# Nanobody swaps against an exoribonuclease phosphorolytic domain-containing protein

Target sequence, possibly a single domain of the protein: MYNFPDYNITAAISLGIKHGDLLLDLNYAEDSTVDVDFNIVMNENMEFIEIQGTAEGDTFKKSQLVELLDLAEKGILDVINIQKKVLNL

Starting nanobody: QVQLVESGGGLVQPGGSLRLSCAASGSFRYVGPMGWYRQAPGEQRESVASMISDTYTEYADSVKGRFTISRDNAKNTVALQMNSLKPEDTAVYYCHARLLPGNVLRSYWGQGTQVTVSS

The predicted pose of the binder on its target:
């Protein structure tokens, strides 16, 4: 039995919801004040590996989740494309 | 500076068709939802059609089956094909988009284009 090495390129992105506004790239200090904190991991085929979200004070609607996942896909695709350029792939 | 520019409005007879178009330009990383609102004199602005994502589209009940929204992600444009137009469709139509110029997704509006349906 052997392990299959993972050759798929992956990226993670942080998103948040603050007073109904969607925020990208929560590595800023301001992200400690978001109502909902999301971390999303996808591979280069735009398949989800991990969706992790924590609501702290407010709920959110399905339409907000759809918008958030769409934004995450765009952000992750850009990160993956940068990674490919750095690695000459 | 972000700008939305509408085109395609005009005067048309009942039963006719118009196609509205809107392009987003300026400095932004991503385009979120794009859609159309309308406002008739003395009325509140109402949502007509919105693409939340490429696979999640909403229409007002009054336009279902007559209007079709579409977008071109490469050009950051959204279009509204309006068929079987009625006098009650007369309004100023506004393009709406949520765009990410920094790290917060914000709403932006066009200046509006007049659609008039009269015999």
């Amino acid at each position: 039995m052997y392990n299959f090495p993972d050759y798929n390129i992956t990226a993670a992105i942080s998103l948040g919801i603050k007073h109904g506004d969607l925020l990208l790239d929560l590595n800023y200090a301001e992200d400690s004040t978001v109502d909902v904190d999301f971390n999303i991991v996808m591979n280069e085929n735009m398949e989800f590996i991990e969706i992790q979200g924590t609501a702290e004070g407010d709920t959110f609607k399905k339409s907000q989740l759809v918008e958030l996942l769409d934004l995450a896909e765009k952000g992750i695709l850009d990160v993956i494309n940068i990674q490919k350029k750095v690695l000459n792939l | 500076q972000v700008q939305l520019v509408e085109s395609g409005g005009g005067l048309v007879q009942p039963g006719g068709s118009l196609r509205l178009s809107c392009a987003a330009s300026g400095s932004f990383r991503y385009v979120g939802p794009m859609g159309w609102y309308r406002q008739a004199p003395g009325e509140q602005r109402e949502s007509v059609a919105s693409m939340i994502s490429d696979t999640y589209t909403e229409y007002a009940d009054s336009v279902k089956g007559r209007f079709t929204i579409s977008r071109d992600n490469a050009k950051n444009t959204v279009a509204l094909q309006m068929n079987s137009l009625k006098p009650e469709d007369t309004a100023v139509y506004y393009c709406h988009a949520r765009l990410l110029p920094g790290n917060v997704l914000r709403s932006y509006w066009g200046q509006g284009t007049q659609v008039t349906v009269s015999s």

The target site pairs a strand, Asp21 to Leu24, flanked by loop residues Gly20 and Asp25, with a helical face bearing Ser63, Val66, Glu67, Asp70, Leu71, Lys74 and Asp78. All structures and binding effects described here are computed, not measured. Each variant is built on and compared with the running best, initially the starting nanobody.

## The helical face and the neighbouring strand

Y30R and V104Y come together. Binder Tyr30 rests against target Leu24, Leu71, Lys74, Gly75 and Asp78, hydrogen-bonding to Asp78, while binder Val104 touches target Asp21 and Leu23. The variant is predicted to be a far weaker binder. No reliable placement emerges, and the swaps' effects cannot be separated.

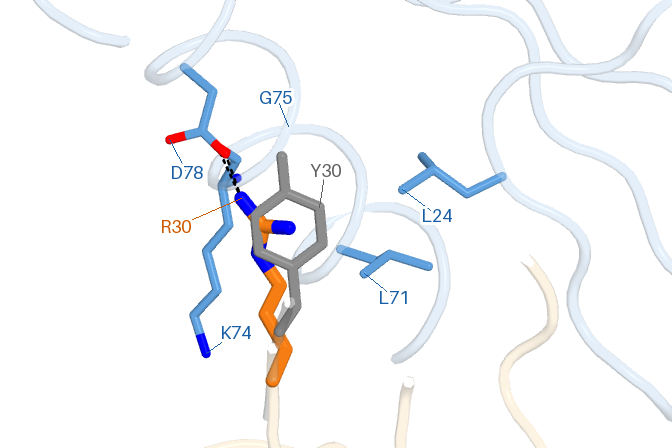
Y30R, with the old side chain gray, the new one orange, and target Leu24, Leu71, Lys74, Gly75 and Asp78 blue. The close-ups each come from a single predicted structure, whose polar contacts are dashed; some don't hold up in repeat predictions, and the text doesn't count them.

Y30L alone replaces that same ring and its hydroxyl. The predicted classification is strongly affinity-reducing. The complex cannot be modelled with confidence, but hydrophobicity alone appears to be no substitute for tyrosine's shape and polar tip.

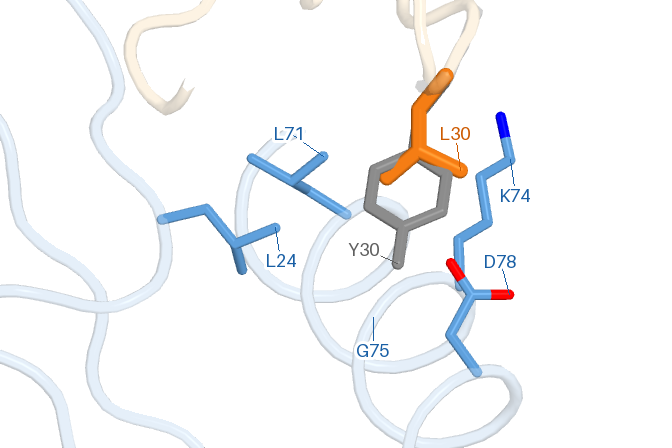
Y30L beside target Leu24, Leu71, Lys74 and Asp78.

Y56L changes a CDR2 tyrosine lying on target Ser63 and Val66. The modelled complex seems more tightly bound, and this becomes the running best. Binder Leu56 only grazes Val66, and binder Arg98 stops packing against target Glu67, so the contacts do not explain the gain.

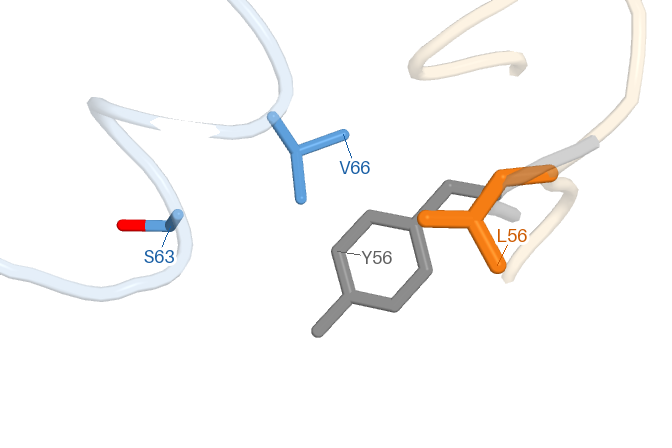
Y56L beside target Ser63 and Val66.

L56F and L100Q replace that lightly engaged leucine and binder Leu100, which leans on target Leu24. The predicted outcome for engagement is a large loss. No dependable structure results. A polar amide may suit Leu24 poorly, though the phenylalanine could also contribute.

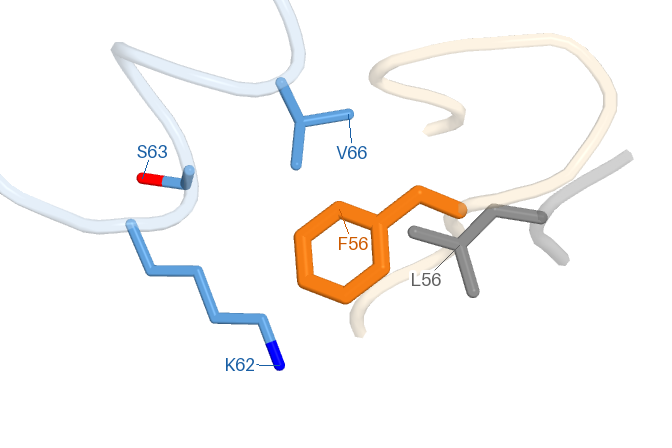
L56F beside target Lys62, Ser63 and Val66.

V31L enlarges a CDR1 valine that brushes target Lys74. With it in place, the binder is expected to bind worse. Its Leu31 backbone hydrogen-bonds to Lys74, but binder Ser53 loses its packing against target Asp70, perhaps because the extra bulk shifts the neighbouring loops.

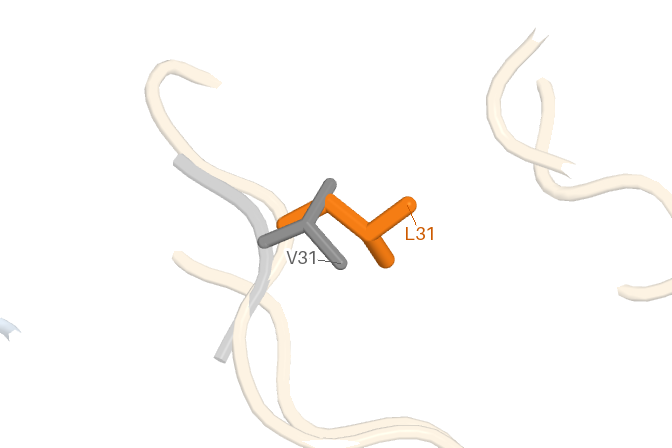
V31L, with no target residue near enough to draw.

Y30M and L100I alter the binder tyrosine spanning strand and helix and the binder leucine on target Leu24. This variant is computed to be a much weaker binder. Its placement is uncertain. Methionine, like leucine, lacks the ring and hydroxyl, but isoleucine's share is unknown.

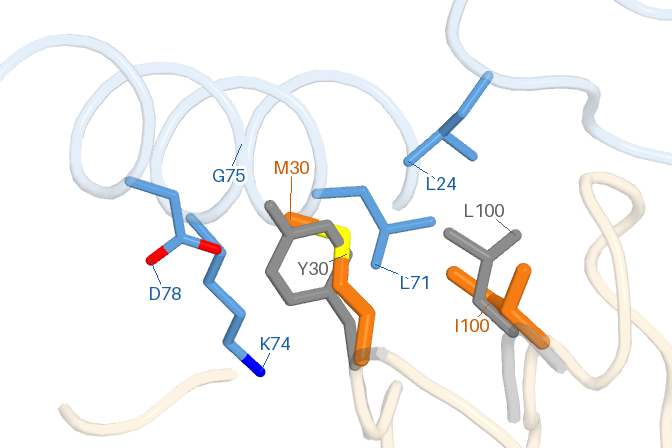
Y30M and L100I beside target Leu24, Leu71, Lys74 and Asp78.

Y30W puts a larger aromatic where binder Tyr30 hydrogen-bonds to target Asp78. The prediction classes it as affinity-reducing. Trp30 keeps target Leu71 and Lys74 but loses Leu24, Gly75 and Asp78, and binder Pro33 and Ser53 lose their helix packing. New contacts, binder Leu105 with target Leu71 and a salt bridge from binder Arg106 to target Asp21, apparently cannot offset the poorer fit.

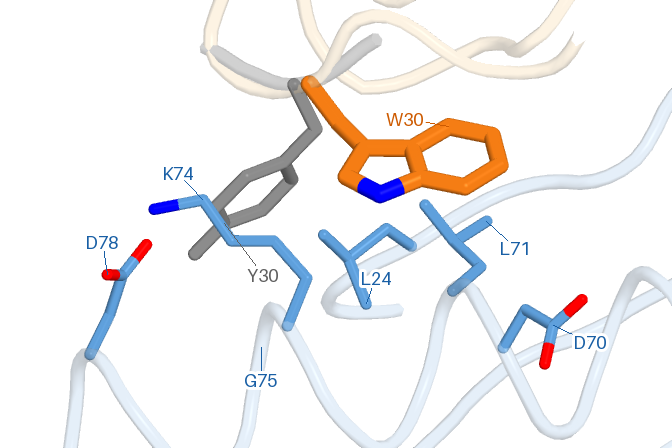
Y30W beside target Leu24, Asp70, Leu71, Lys74 and Asp78.

## Around target Glu67 and Leu24

R98N and L105Y change CDR3. Binder Arg98 forms a salt bridge with target Glu67, while binder Leu105 touches Glu67 and target Leu22, pairing with the latter's backbone. The modelled complex seems far more loosely bound. It has no trustworthy pose; lost charge pairing and crowding by the ring are both possible causes.

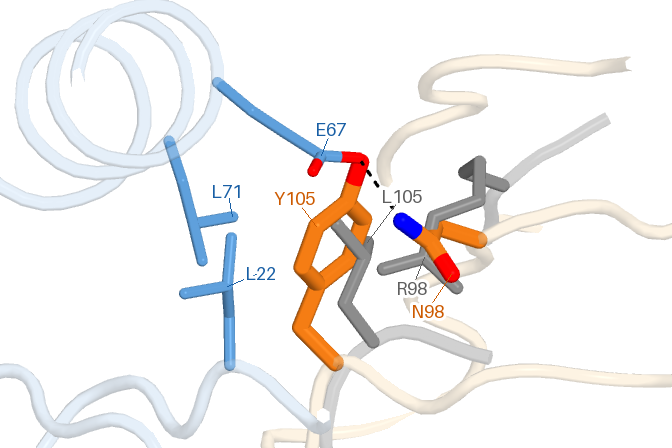
R98N and L105Y beside target Leu22, Glu67 and Leu71.

P33A replaces a CDR1 proline that sits against target Glu67. The predicted outcome is improved engagement, and the swap joins Y56L in the running best. Binder Ala33 makes no lasting contact, but binder Arg98 regains its packing against Glu67. Removing the proline ring may give the arginine room to settle.

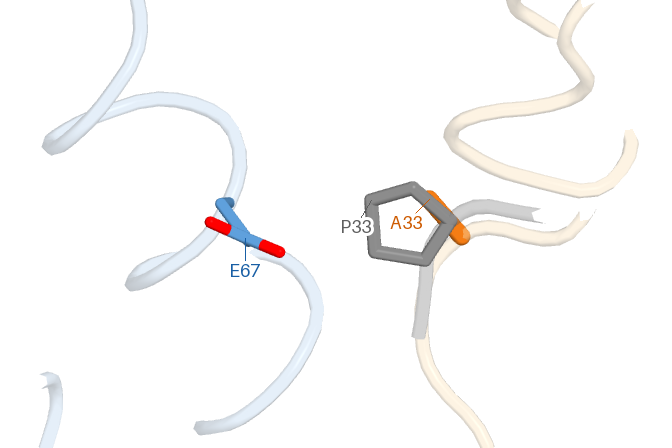
P33A beside target Glu67.

L56V and L100Y change the binder leucines that skim target Val66 and rest on target Leu24. With both in place, the binder is expected to bind far worse. The new residues pack against those same partners, and binder Arg29, Val31 and Ile52 gain helix contacts. However, binder Asn103 loses hydrogen bonds to target Glu30 and the Leu24 backbone, so the bulky tyrosine may be displacing CDR3.

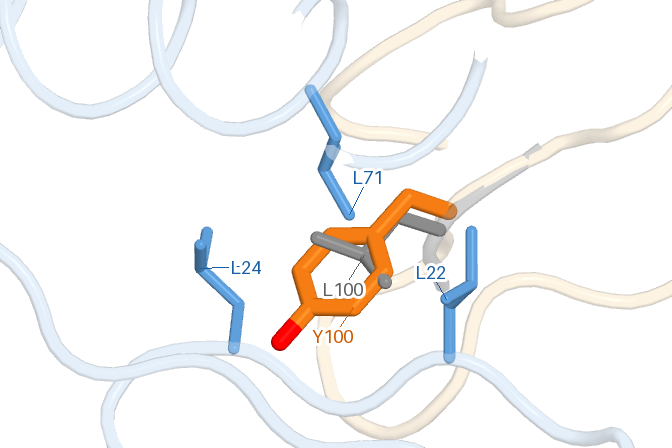
L100Y beside target Leu22, Leu24 and Leu71.

S53G and L100R replace a binder serine in glancing contact with target Asp70 and, again, the leucine on target Leu24. The variant is predicted to be a far weaker binder. No clear binding mode emerges. A charge among the target's leucines could be costly, as could a more flexible CDR2.

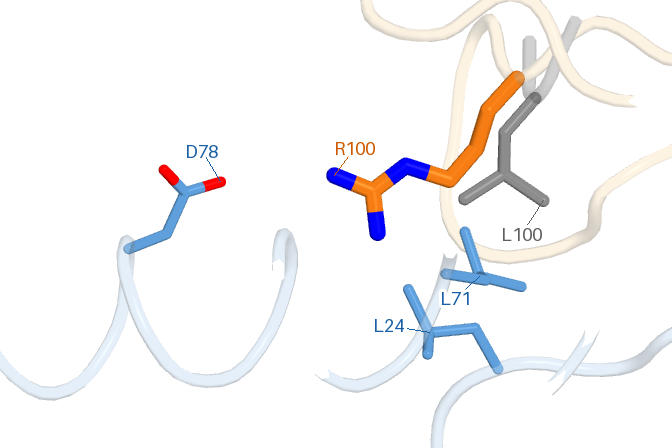
L100R beside target Leu24, Leu71 and Asp78.

R98Y alone replaces the binder arginine that both lies against target Glu67 and pairs with its charge. Its computed classification is strongly affinity-reducing. The pose is unresolved, but the likely reason is that a neutral ring cannot supply the salt bridge.

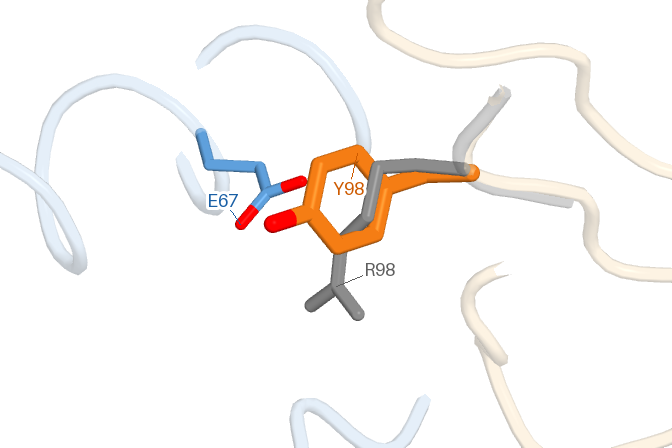
R98Y laid onto the earlier design's pose, beside target Glu67.

## The CDR1 edge and the CDR3 loop

R29F and Y30K replace binder Arg29, salt-bridged to target Asp25, and binder Tyr30, which reaches from target Leu24 to Asp78. The modelled complex seems much more loosely bound. Phe29 finds no stable partner, while Lys30 touches target Lys74 and forms a salt bridge with Asp78 but leaves the leucines. Binder Ala33, Leu56 and Leu105 gain helix contacts, which seemingly cannot replace the old ring and charge pair.

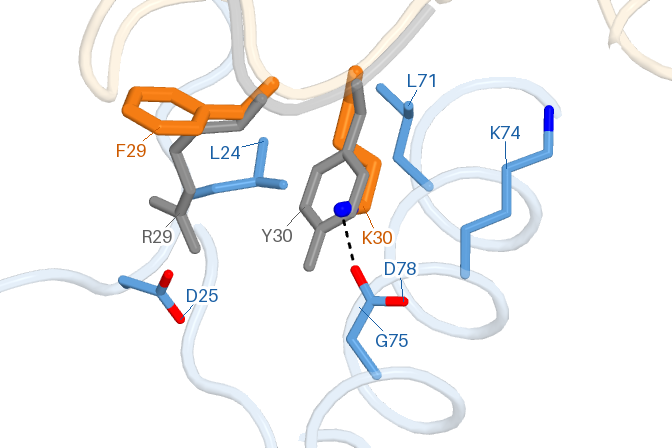
R29F and Y30K beside target Leu24, Asp25, Leu71, Lys74 and Asp78.

P101V and G102R alter CDR3 residues with no persistent target contact. The predicted outcome for engagement is an improvement, and both enter the running best. Neither new residue holds the target. Instead, binder Leu56 settles on target Val66, binder Leu100 reaches target Leu71, and binder Arg98 hydrogen-bonds to the backbone of target Gly20. Binder Arg29 releases target Asp25, and binder Tyr30 leaves target Leu24 and Gly75. A change in loop shape probably reseats the nanobody.

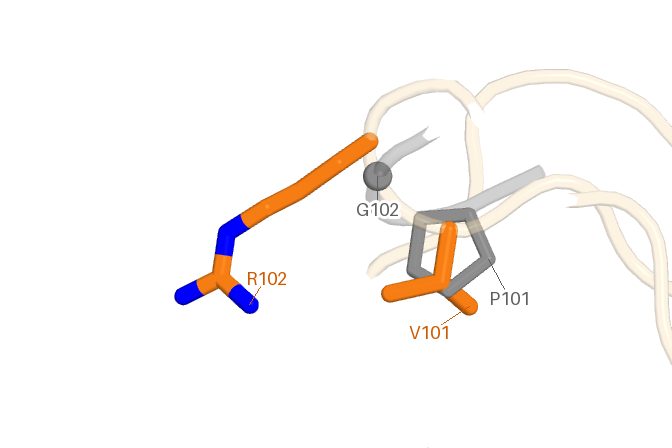
P101V and G102R, with no target residue near enough to draw.

R102G restores glycine where the binder's arginine has no steady partner. With it in place, the binder is expected to bind about the same, and the running best keeps Arg102. Glycine is equally unengaged, which suggests that P101V accounts for the preceding gain.

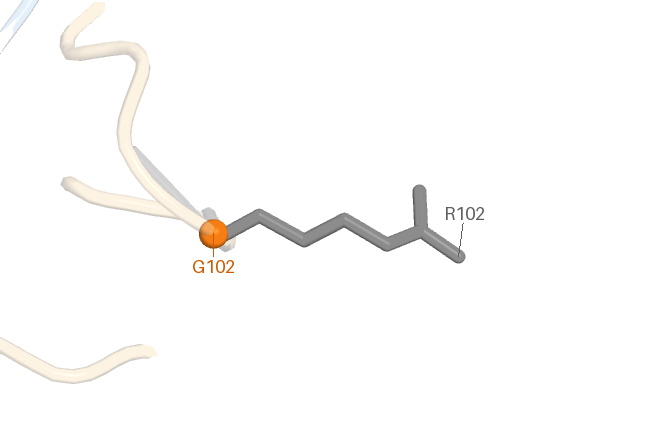
R102G, with no target residue in drawing range.

R29G removes a binder side chain that now forms a salt bridge with target Asp78 while lying near the positive target Lys74. The variant is predicted to be about equally effective and is not kept. Gly29 just grazes Lys74, binder Arg98 gains a salt bridge to target Asp21, and binder Asn103 loses a hydrogen bond to target Leu24. Losing attraction and repulsion together may roughly cancel.

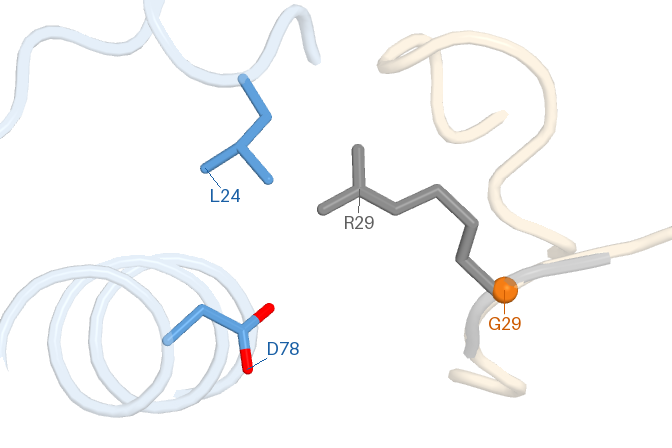
R29G beside target Leu24 and Asp78.

## Strand pairing and the adjoining helix

N103Y changes a binder asparagine that touches target Leu24 and hydrogen-bonds to its backbone through both main chain and side chain. The prediction classes it as roughly affinity-neutral, so Asn103 stays. Tyr103 retains the backbone pairing and rests on target Tyr28, while binder Val104 gains target Leu23. New packing plausibly balances the lost side-chain contacts.

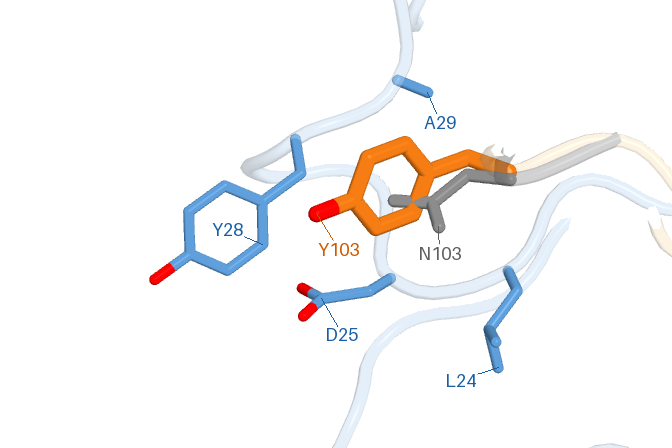
N103Y beside target Leu24, Asp25, Tyr28 and Ala29.

Y30W returns on the present running best, where binder Tyr30 lies against target Leu71 and Lys74. The modelled complex seems far more loosely bound. Trp30 holds no steady contact. Although binder Val31 meets Lys74, binder Leu56, Arg98 and Leu100 lose packing with target Val66, Glu67 and Leu24, respectively. The larger ring appears to unsettle the wider interface.

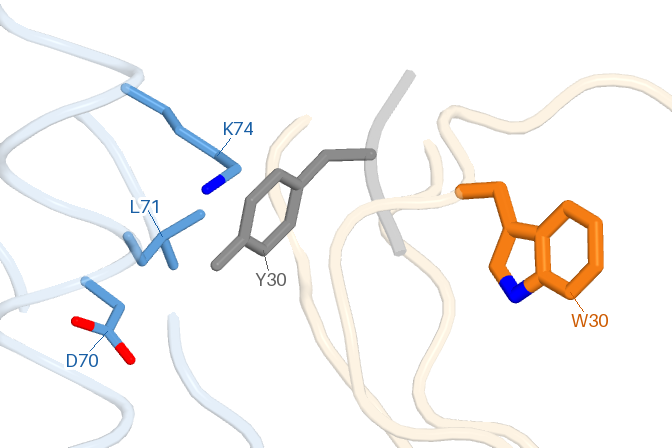
Y30W beside target Asp70, Leu71 and Lys74.

R98F and L105N replace binder Arg98, which engages target Gly20 and Glu67, and binder Leu105, which pairs with the target Leu22 backbone and nestles among Leu22, Glu67 and Leu71. The predicted outcome is a large loss of engagement. No reliable pose remains, and removing either the charge or the hydrophobic side chain could be responsible.

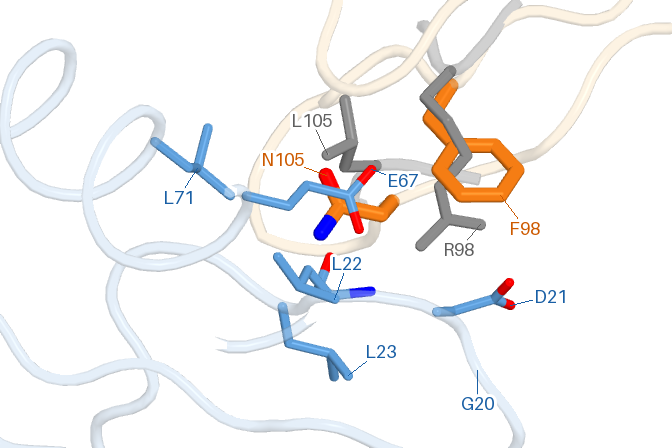
R98F and L105N laid onto the earlier design's pose, beside target Gly20 to Leu23, Glu67 and Leu71.

## The whole interface

The overall best design carries P33A, Y56L, P101V and G102R. It is predicted to bind far better than the start, with a confidently modelled interface.

Final sequence: QVQLVESGGGLVQPGGSLRLSCAASGSFRYVGAMGWYRQAPGEQRESVASMISDTLTEYADSVKGRFTISRDNAKNTVALQMNSLKPEDTAVYYCHARLLVRNVLRSYWGQGTQVTVSS

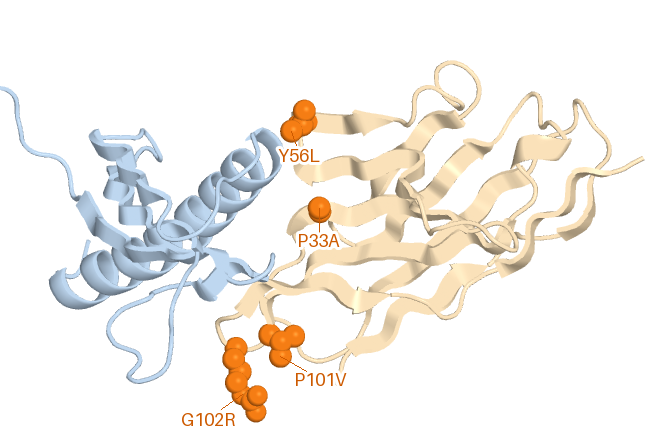
The final complex, with the target pale blue, the binder pale orange and side chains that differ from the start as orange spheres.

The predictions favor a CDR3 that runs along the target strand, pairing the backbones of binder positions 103 and 105 with target Leu24 and Leu22. Binder Leu100 and Leu105 cover those leucines and target Leu71. Around this hydrophobic patch, binder Arg98 pairs with target Glu67 and binder Arg106 with target Asp21. On the helix, the favored binder residues are tyrosine at 30 and leucine at 56, supported indirectly by alanine at 33 and probably valine at 101.

The binder tolerates glycine at 29 or 102 and tyrosine at 103. The predictions argue against replacing its Tyr30, even with tryptophan, or removing the charge at 98. They also favor keeping leucine at 100 and 105 over polar or aromatic side chains, though that evidence comes only from paired swaps.